An aspartate on one strand of the archaeal protein ACR marks this site, offering a negative charge among aromatic side chains. The binder is an antibody Fv, numbered sequentially along each chain. All structures and outcomes here come from computation, and none has been measured in the laboratory.

Target: MIRNKTSKKVLARNLKHCHSAWAKGLGCMFTFSMKHALIFHFKKQAYADLHMFFVFHPIDVLWLDGKKRVVDLEKKLLPFTYRSARCKSKFVLEFEPGTIQKTRTKLGDLIYFANNA

Starting design: VH: QVQLQESGPGLVKPSETLSLTCTVSGGSVISFGNSNGWIRQPPGKGLEWIGSIRSFGRIYYNPSLKSRVTISVDTSKNQFSLKMNSMTAADTAVYYCAREDSHIPLGGIFVFPRAFSYWGQGTLVTVSS VL: QSALTQPPSVSGAPGQRVAISCTGSSADDDNDNDFHWYQQLPRTAPKLLIYGDDERPSGVPDRFSGSQSGTSASLVITGLQPEDEADYFCQSYQGGTIVYVFGTGTKVTVL

In silico complex, binder last:
């Protein structure tokens, strides 16, 4: 379960952790809907650019620092687009579209998730 | 192994437009997870980033040069190019093309080190009447 | 817009340790930006020497190391060798404006 601790809202109930380069490489590619939220883990803070090639649905995105604070976000990132990272992040979270608006998630919000869920 | 080679005129008259081309071999000029750029070095001086084109065609420019610089790509020739208008003597420099690749070579996330791993040999451009 | 500041030159005898500083120009830069280092031998293109503050590309000797703190970084060469005589440039990346900024350069002379 992923929660926004600042807004006290649930962002997603089902999630998948992506640690390996292969898992990060696949992402949402060749999908038509989100079955679960994705959490991408980086060993060191990094500029994580996203692309939506071969992703056939929009997504909502959060970039988090090492303390799980929102440092960047994108609502409804569209198929076949590219989004450059503006900040270094330790985690990148992907959700079904509309999640950020529904939960009123904003920059600086603190996010909770278990590392071994 | 990716190799980069600059080509273009070595002499440009003041107020004219510089046009340089970088030919990429051993890889694609635009593919998943690459970023190609132009950097210049006046004789005996430091390096100045001019601009870069990233995967899927997104272009970024040095703000101090943006008003007179255009970067473009020709995928059919596997090249990317620099045009710089209104050249002056202060623009005399060695011009390099350079490239960085993502540490994650496939998929939905690219992690660029924001550092240039591949460089061309450079080409001297002199602005003189 | 503003170059990173480096000393114009440093020198050392073979086997000695030299350090090259690199300092950002903005007092209000609150991001932890990575600093990268390039070696430029005479009449050659720059070569990436250190990236991500302390990572070495394949083929770079372990006598080269980097460190950083806030808006400054340092390149350290231990066991200085004659072939290390070159120009060294630091570089940072300003993600908010997507700008690559190079340092003023440092000439290393081996005595």
């Amino acid at each position: 379960m992923i929660r926004n601790k600042t807004s006290k809202k649930v962002l997603a109930r089902n999630l998948k952790h992506c640690h390996s380069a292969w898992a990060k490489g696949l992402g949402c590619m060749f999908t038509f809907s989100m079955k679960h939220a994705l959490i991408f883990h980086f060993k060191k803070q990094a500029y994580a650019d996203l692309h939506m090639f071969f992703v056939f649905h929009p997504i909502d995105v959060l970039w988090l620092d090492g303390k799980k604070r929102v440092v960047d976000l994108e609502k409804k990132l569209l198929p076949f687009t590219y989004r450059s990272a503006r900040c270094k992040s330790k985690f990148v979270l992907e959700f079904e579209p509309g999640t950020i608006q529904k939960t009123r998630t904003k920059l600086g919000d603190l996010i909770y998730f278990a590392n071994n869920a | 192994q990716v190799q980069l080679q600059e080509s273009g005129p070595g002499l440009v008259k003041p107020s004219e437009t510089l046009s340089l081309t970088c030919t990429v071999s051993g890889g694609s000029v635009i593919s998943f997870g690459n970023s190609n750029g132009w950097i210049r070095q006046p004789p005996g001086k430091g390096l100045e980033w001019i601009g870069s084109i990233r995967s899927f065609g997104r272009i970024y420019y040095n703000p101090s040069l943006k008003s007179r610089v255009t970067i473009s790509v020709d995928t059919s020739k596997n090249q990317f190019s620099l045009k710089m208008n209104s050249m002056t003597a202060a623009d005399t420099a060695v011009y390099y093309c350079a490239r960085e690749d993502s540490h994650i070579p496939l998929g939905g996330i690219f992690v660029f080190p924001r550092a240039f791993s591949y460089w061309g040999q450079g080409t001297l451009v002199t602005v003189s009447s | 817009q503003s170059a990173l500041t480096q000393p114009p030159s440093v020198s050392g005898a073979p086997g000695q340790r030299v350090a090259i500083s690199c300092t950002g120009s903005s007092a209000d830069d609150d991001n932890d930006n990575d600093f990268h280092w390039y070696q430029q031998l005479p009449r050659t293109a720059p070569k990436l020497l250190i990236y991500g503050d302390d990572e070495r590309p394949s083929g770079v000797p372990d006598r080269f190391s980097g460190s950083q703190s806030g808006t400054s970084a340092s390149l350290v060469i231990t066991g200085l060798q004659p072939e290390d005589e070159a120009d060294y440039f630091c570089q940072s990346y300003q993600g908010g404006t997507i700008v690559y900024v190079f340092g003023t350069g440092t000439k290393v002379t081996v005595l």

That aspartate, target D49, forms salt bridges with VH R54 and R114. CDR-H3 runs along its strand, while VL reaches target Y47 and K88. The starting design is our first working design.

We begin with VH V111->L and R114->P together. V111 rests against target F42, and R114 lies on target Y47 while pairing with D49. The design scores below the working design and yields no reliable pose. Proline cannot form a salt bridge and constrains the backbone, a plausible cause, though the changes are not separated here.

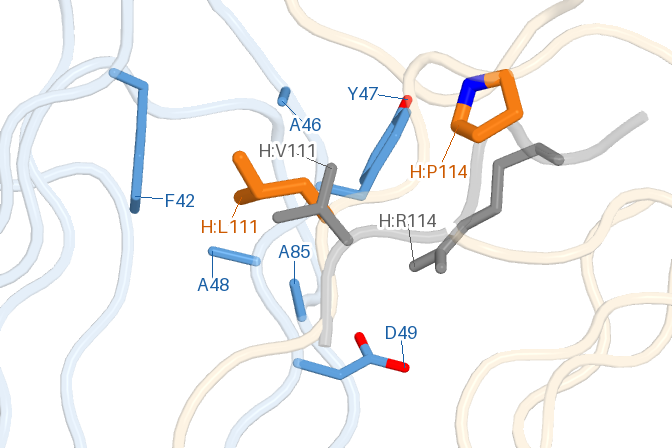
VH V111->L and R114->P near target F42, Y47 and D49, with old side chains gray, new ones orange and the target blue. Dashes in these pictures mark polar contacts in a single prediction; the discussion ignores those that don't recur across predictions.

VH I109->V shortens a side chain nestled among target F40, F42, A48 and L50. The design scores level with the working design. Valine reaches the same residues, so this hydrophobic patch appears to accept either branched side chain. I109 stays.

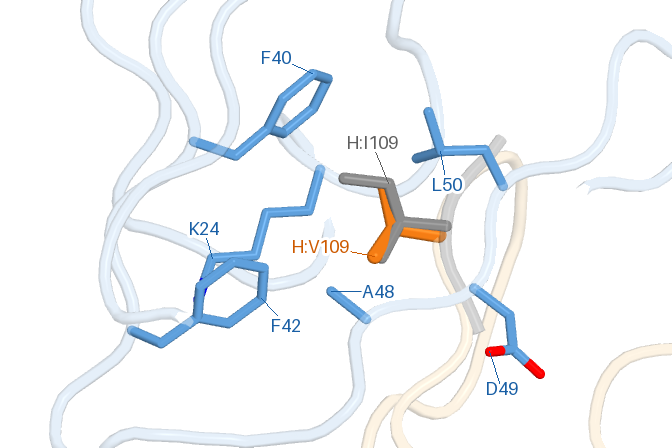
VH I109->V among target F40, F42, A48 and L50.

The next design pairs VH I104->P with F110->L. I104 only grazes target A21, K24 and F42, whereas F110 bonds backbone to backbone with target D49 and lies against H51 and Y82. The result is essentially a tie, and neither change is kept. Proline brushes only A21. Leucine loses Y82 but retains H51 and the backbone bond, and VH S55 now meets Y82, perhaps compensating.

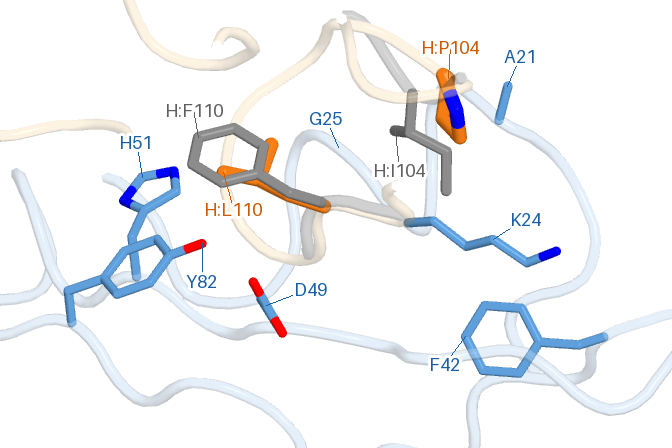
VH I104->P and F110->L with target A21, D49, H51 and Y82.

VH F112->W enlarges a ring that lightly touches target Y47, D49 and Y82. This scores below the working design. No dependable pose emerges, so crowding by the indole is only a guess.

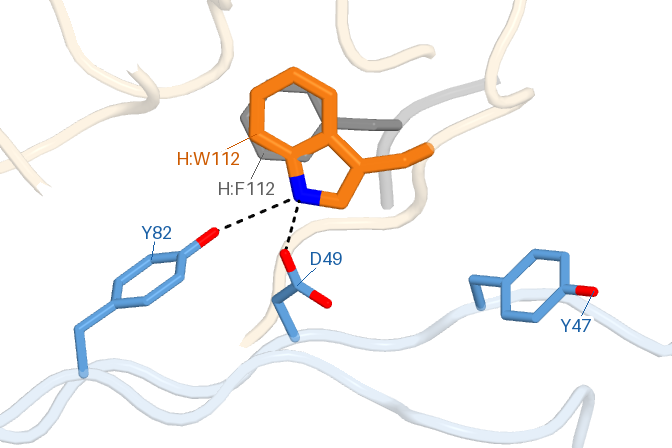
VH F112->W beside target Y47, D49 and Y82.

VH F112->L puts a smaller side chain at that same lightly touching position. It makes little difference. Leucine still skims target D49 and Y82, suggesting that the ring is dispensable. F112 remains.

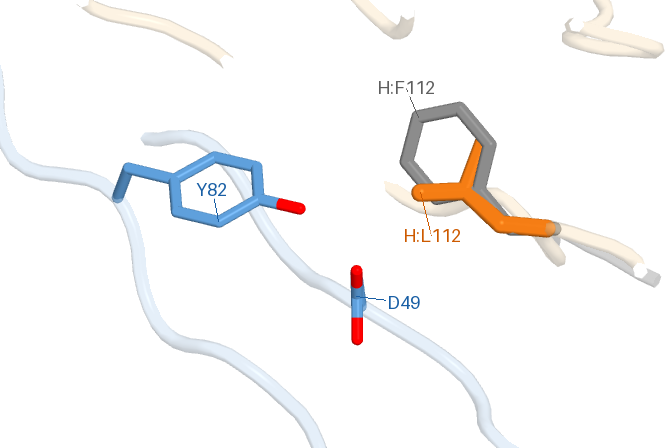
VH F112->L beside target D49 and Y82.

VH G108->N adds a side chain where glycine hydrogen-bonds through its backbone to target G25 and H51. The design scores far above the working design and replaces it. Asparagine gives up G25 but keeps the backbone pairing with H51, packs against target M29 and H51, and hydrogen-bonds to E94. Nearby, VH L106 settles onto target S20, F40 and F42. The amide probably fills unused space while satisfying polar partners.

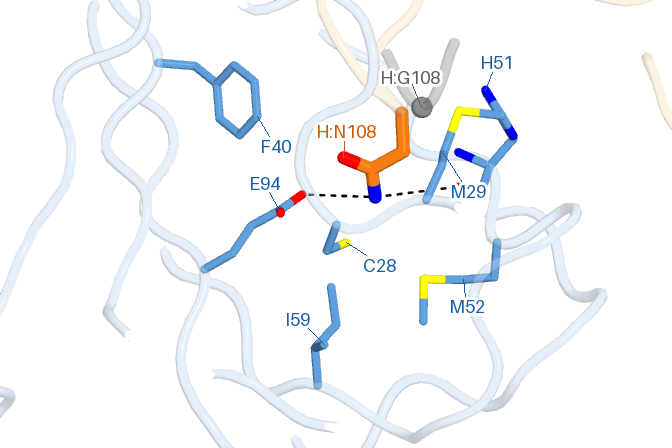
VH G108->N with target M29, H51 and E94.

VH L106->I moves the branch point of a side chain now touching target S20, A21, F40 and F42. It scores above the working design and is carried forward. Isoleucine keeps all but A21, and VH R114 gains a hydrogen bond to target S84. Branching closer to the backbone may steady the loop.

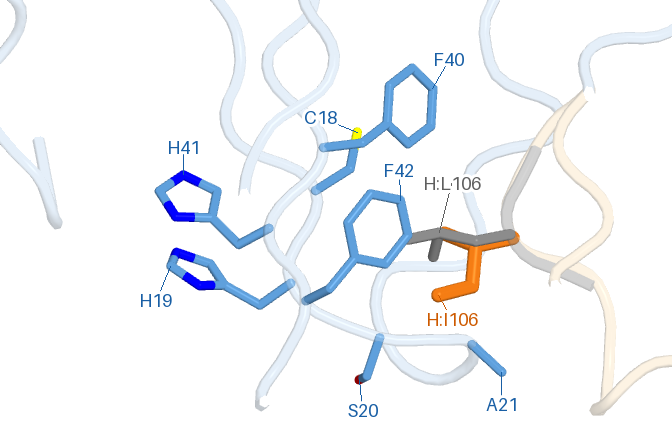
VH L106->I against target S20, F40 and F42.

VH F112->Y adds a hydroxyl to a residue whose backbone, in the current model, bonds to that of target Y47. The design falls below the working design. Tyrosine keeps that bond and presses on target D49, while hydrogen bonds from VH R114 to target S84 and from VL Y93 to target A85 disappear. The extra bulk may displace its neighbors.

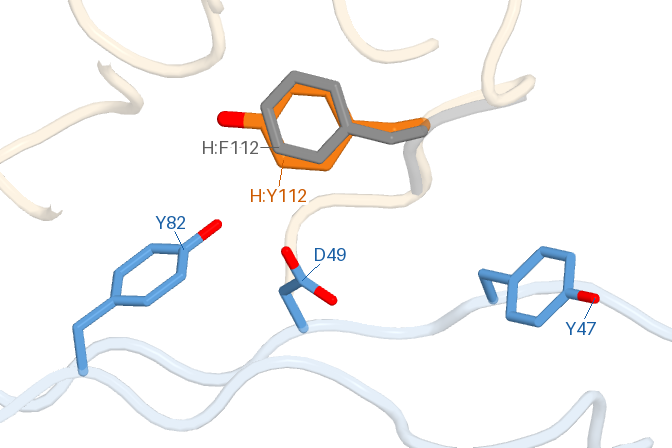
VH F112->Y near target Y47, D49 and Y82.

In VL, D29->Y and Y93->F come together. D29 has no stable contact with the target, while Y93 leans on target Y47 and hydrogen-bonds to the backbone of A85. The pair scores above the working design, and both are adopted. Y29 also makes no lasting contact, F93 keeps Y47 but loses the hydrogen bond, and VH R58 gains a bond to the backbone of target Y82. The hydroxyl seems unnecessary, but neither change can be credited alone.

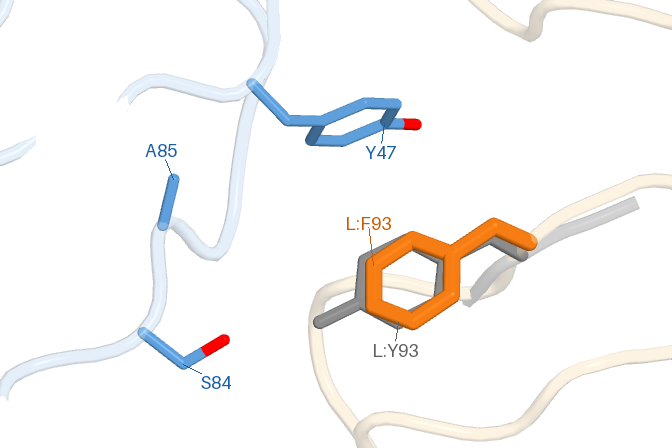
VL Y93->F near target Y47, S84 and A85.

VH V111->L now comes by itself, lengthening the side chain that rests on target F42. It scores on a par with the working design and is set aside. Leucine also reaches target A48, but the bond from VH R58 to target Y82 goes. This tolerance points to R114->P as the earlier problem, although the surrounding sequence has since changed.

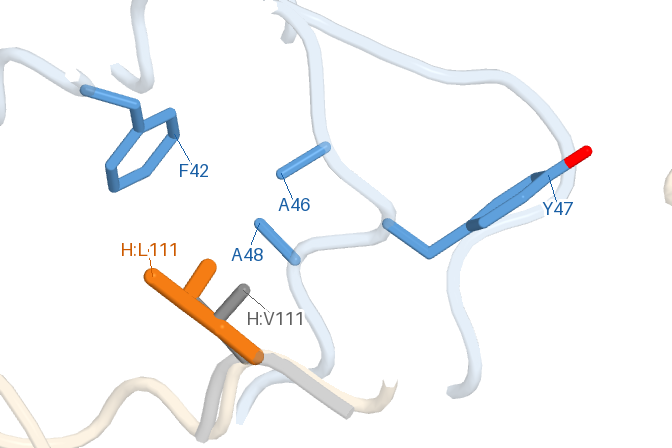
VH V111->L beside target F42 and A48.

VH F110->V removes the ring lying against target H51 and Y82. The design scores below the working design. The backbone bond to target D49 survives, but both packing contacts vanish, and VH N108 loses target M29. Since leucine still reached H51 in the earlier tie, valine is probably too short.

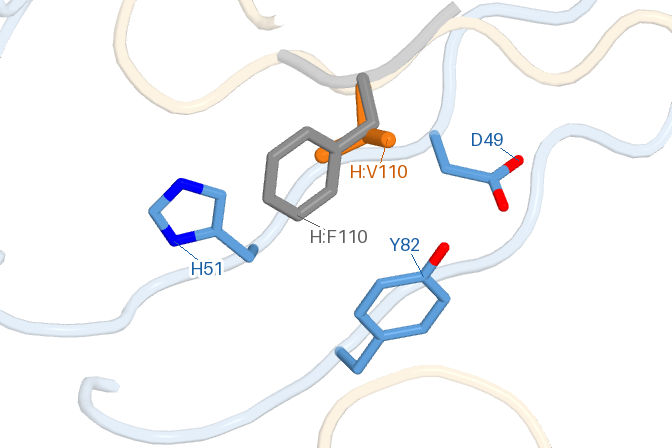
VH F110->V with target D49, H51 and Y82.

VH F112->W returns on the present working design, where F112 again just skims target Y47, D49 and Y82. It scores far below. Tryptophan hydrogen-bonds to D49, Y82 and the backbone of Y47, yet VH R54 and R58 lose their packing on Y82, and VH R114 releases target S84. The indole seems to win its contacts at the arginines' expense.

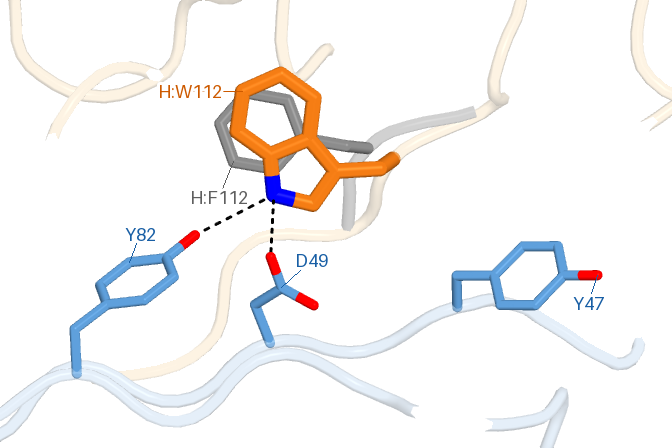
VH F112->W amid target Y47, D49 and Y82.

Another design combines VH F112->W, at that same spot, with VL G95->P, where glycine grazes target A85 and R86. This too scores far below the working design. Proline brushes only R86, and tryptophan bonds as before. VH R54 and R58 again leave target Y82, and VH R114 loses its salt bridge to D49. Tryptophan alone could account for a drop this large.

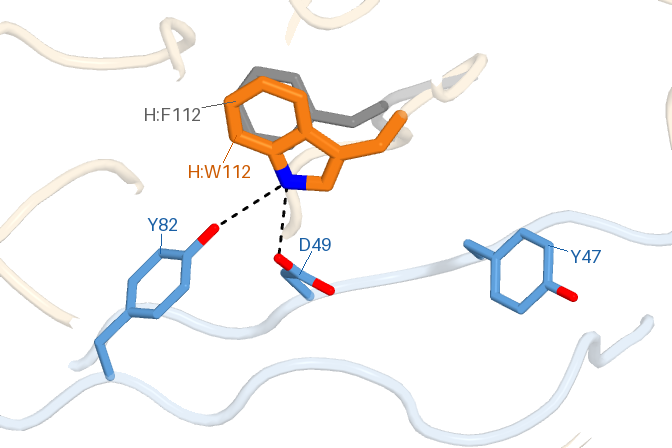
VH F112->W with target Y47, D49 and Y82, in the design that also carries VL G95->P.

VL G95->P alone replaces the glycine that lightly touches target A85 and R86. The design scores below the working design. Proline makes no persistent contact, and VH Y60 takes over the hydrogen bond to target S84 from VH R114. These contacts explain little, though CDR-L3 may need glycine's flexibility.

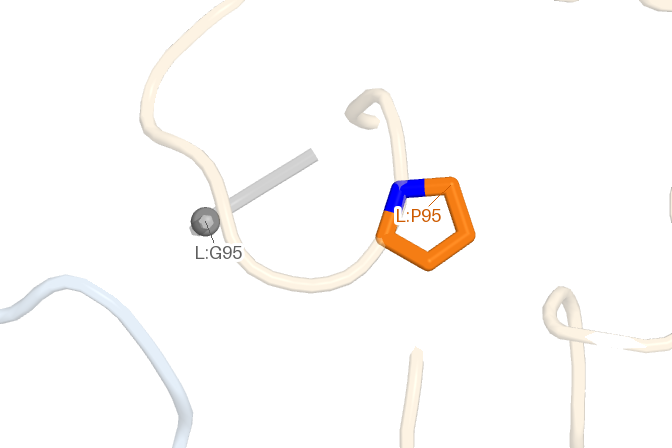
VL G95->P, with the old binder overlaid on the new pose and no target residue close enough to draw.

The best design overall carries VH L106->I and G108->N with VL D29->Y and Y93->F. It scores far above the start, and its predicted interface is confident.

Final design: VH: QVQLQESGPGLVKPSETLSLTCTVSGGSVISFGNSNGWIRQPPGKGLEWIGSIRSFGRIYYNPSLKSRVTISVDTSKNQFSLKMNSMTAADTAVYYCAREDSHIPIGNIFVFPRAFSYWGQGTLVTVSS VL: QSALTQPPSVSGAPGQRVAISCTGSSADYDNDNDFHWYQQLPRTAPKLLIYGDDERPSGVPDRFSGSQSGTSASLVITGLQPEDEADYFCQSFQGGTIVYVFGTGTKVTVL

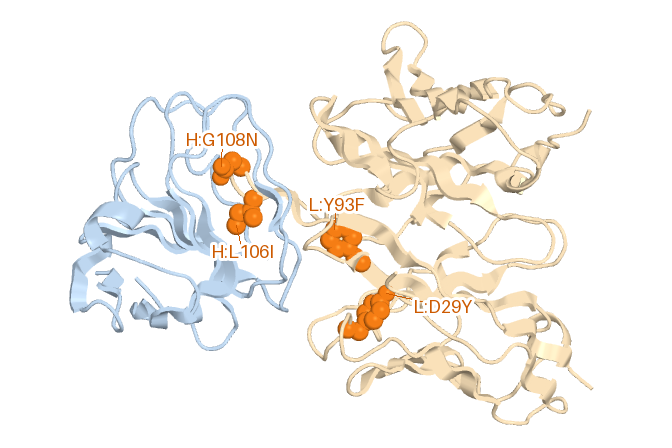
The final complex, with the target pale blue, the binder pale orange and the changed side chains as orange spheres.

The predictions favor a CDR-H3 that pairs its backbone with target D49 and H51, with asparagine at VH 108 reaching target M29 and E94. The patch around target F40 and F42 suits branched hydrophobic residues: isoleucine at VH 106, isoleucine or valine at 109, and valine or leucine at 111. VH 110 appears to need enough length to reach target H51. The best model retains VH R54 and R114 against target D49, an aromatic ring at VL 93 against target Y47, and acidic VL D34, D54 and E55 facing target K88 and K44.

The same predictions argue against valine at VH 110, proline at VL 95 and probably at VH 114, and anything larger than phenylalanine at VH 112, where added contacts seem to disturb the arginines around target D49, Y82 and S84.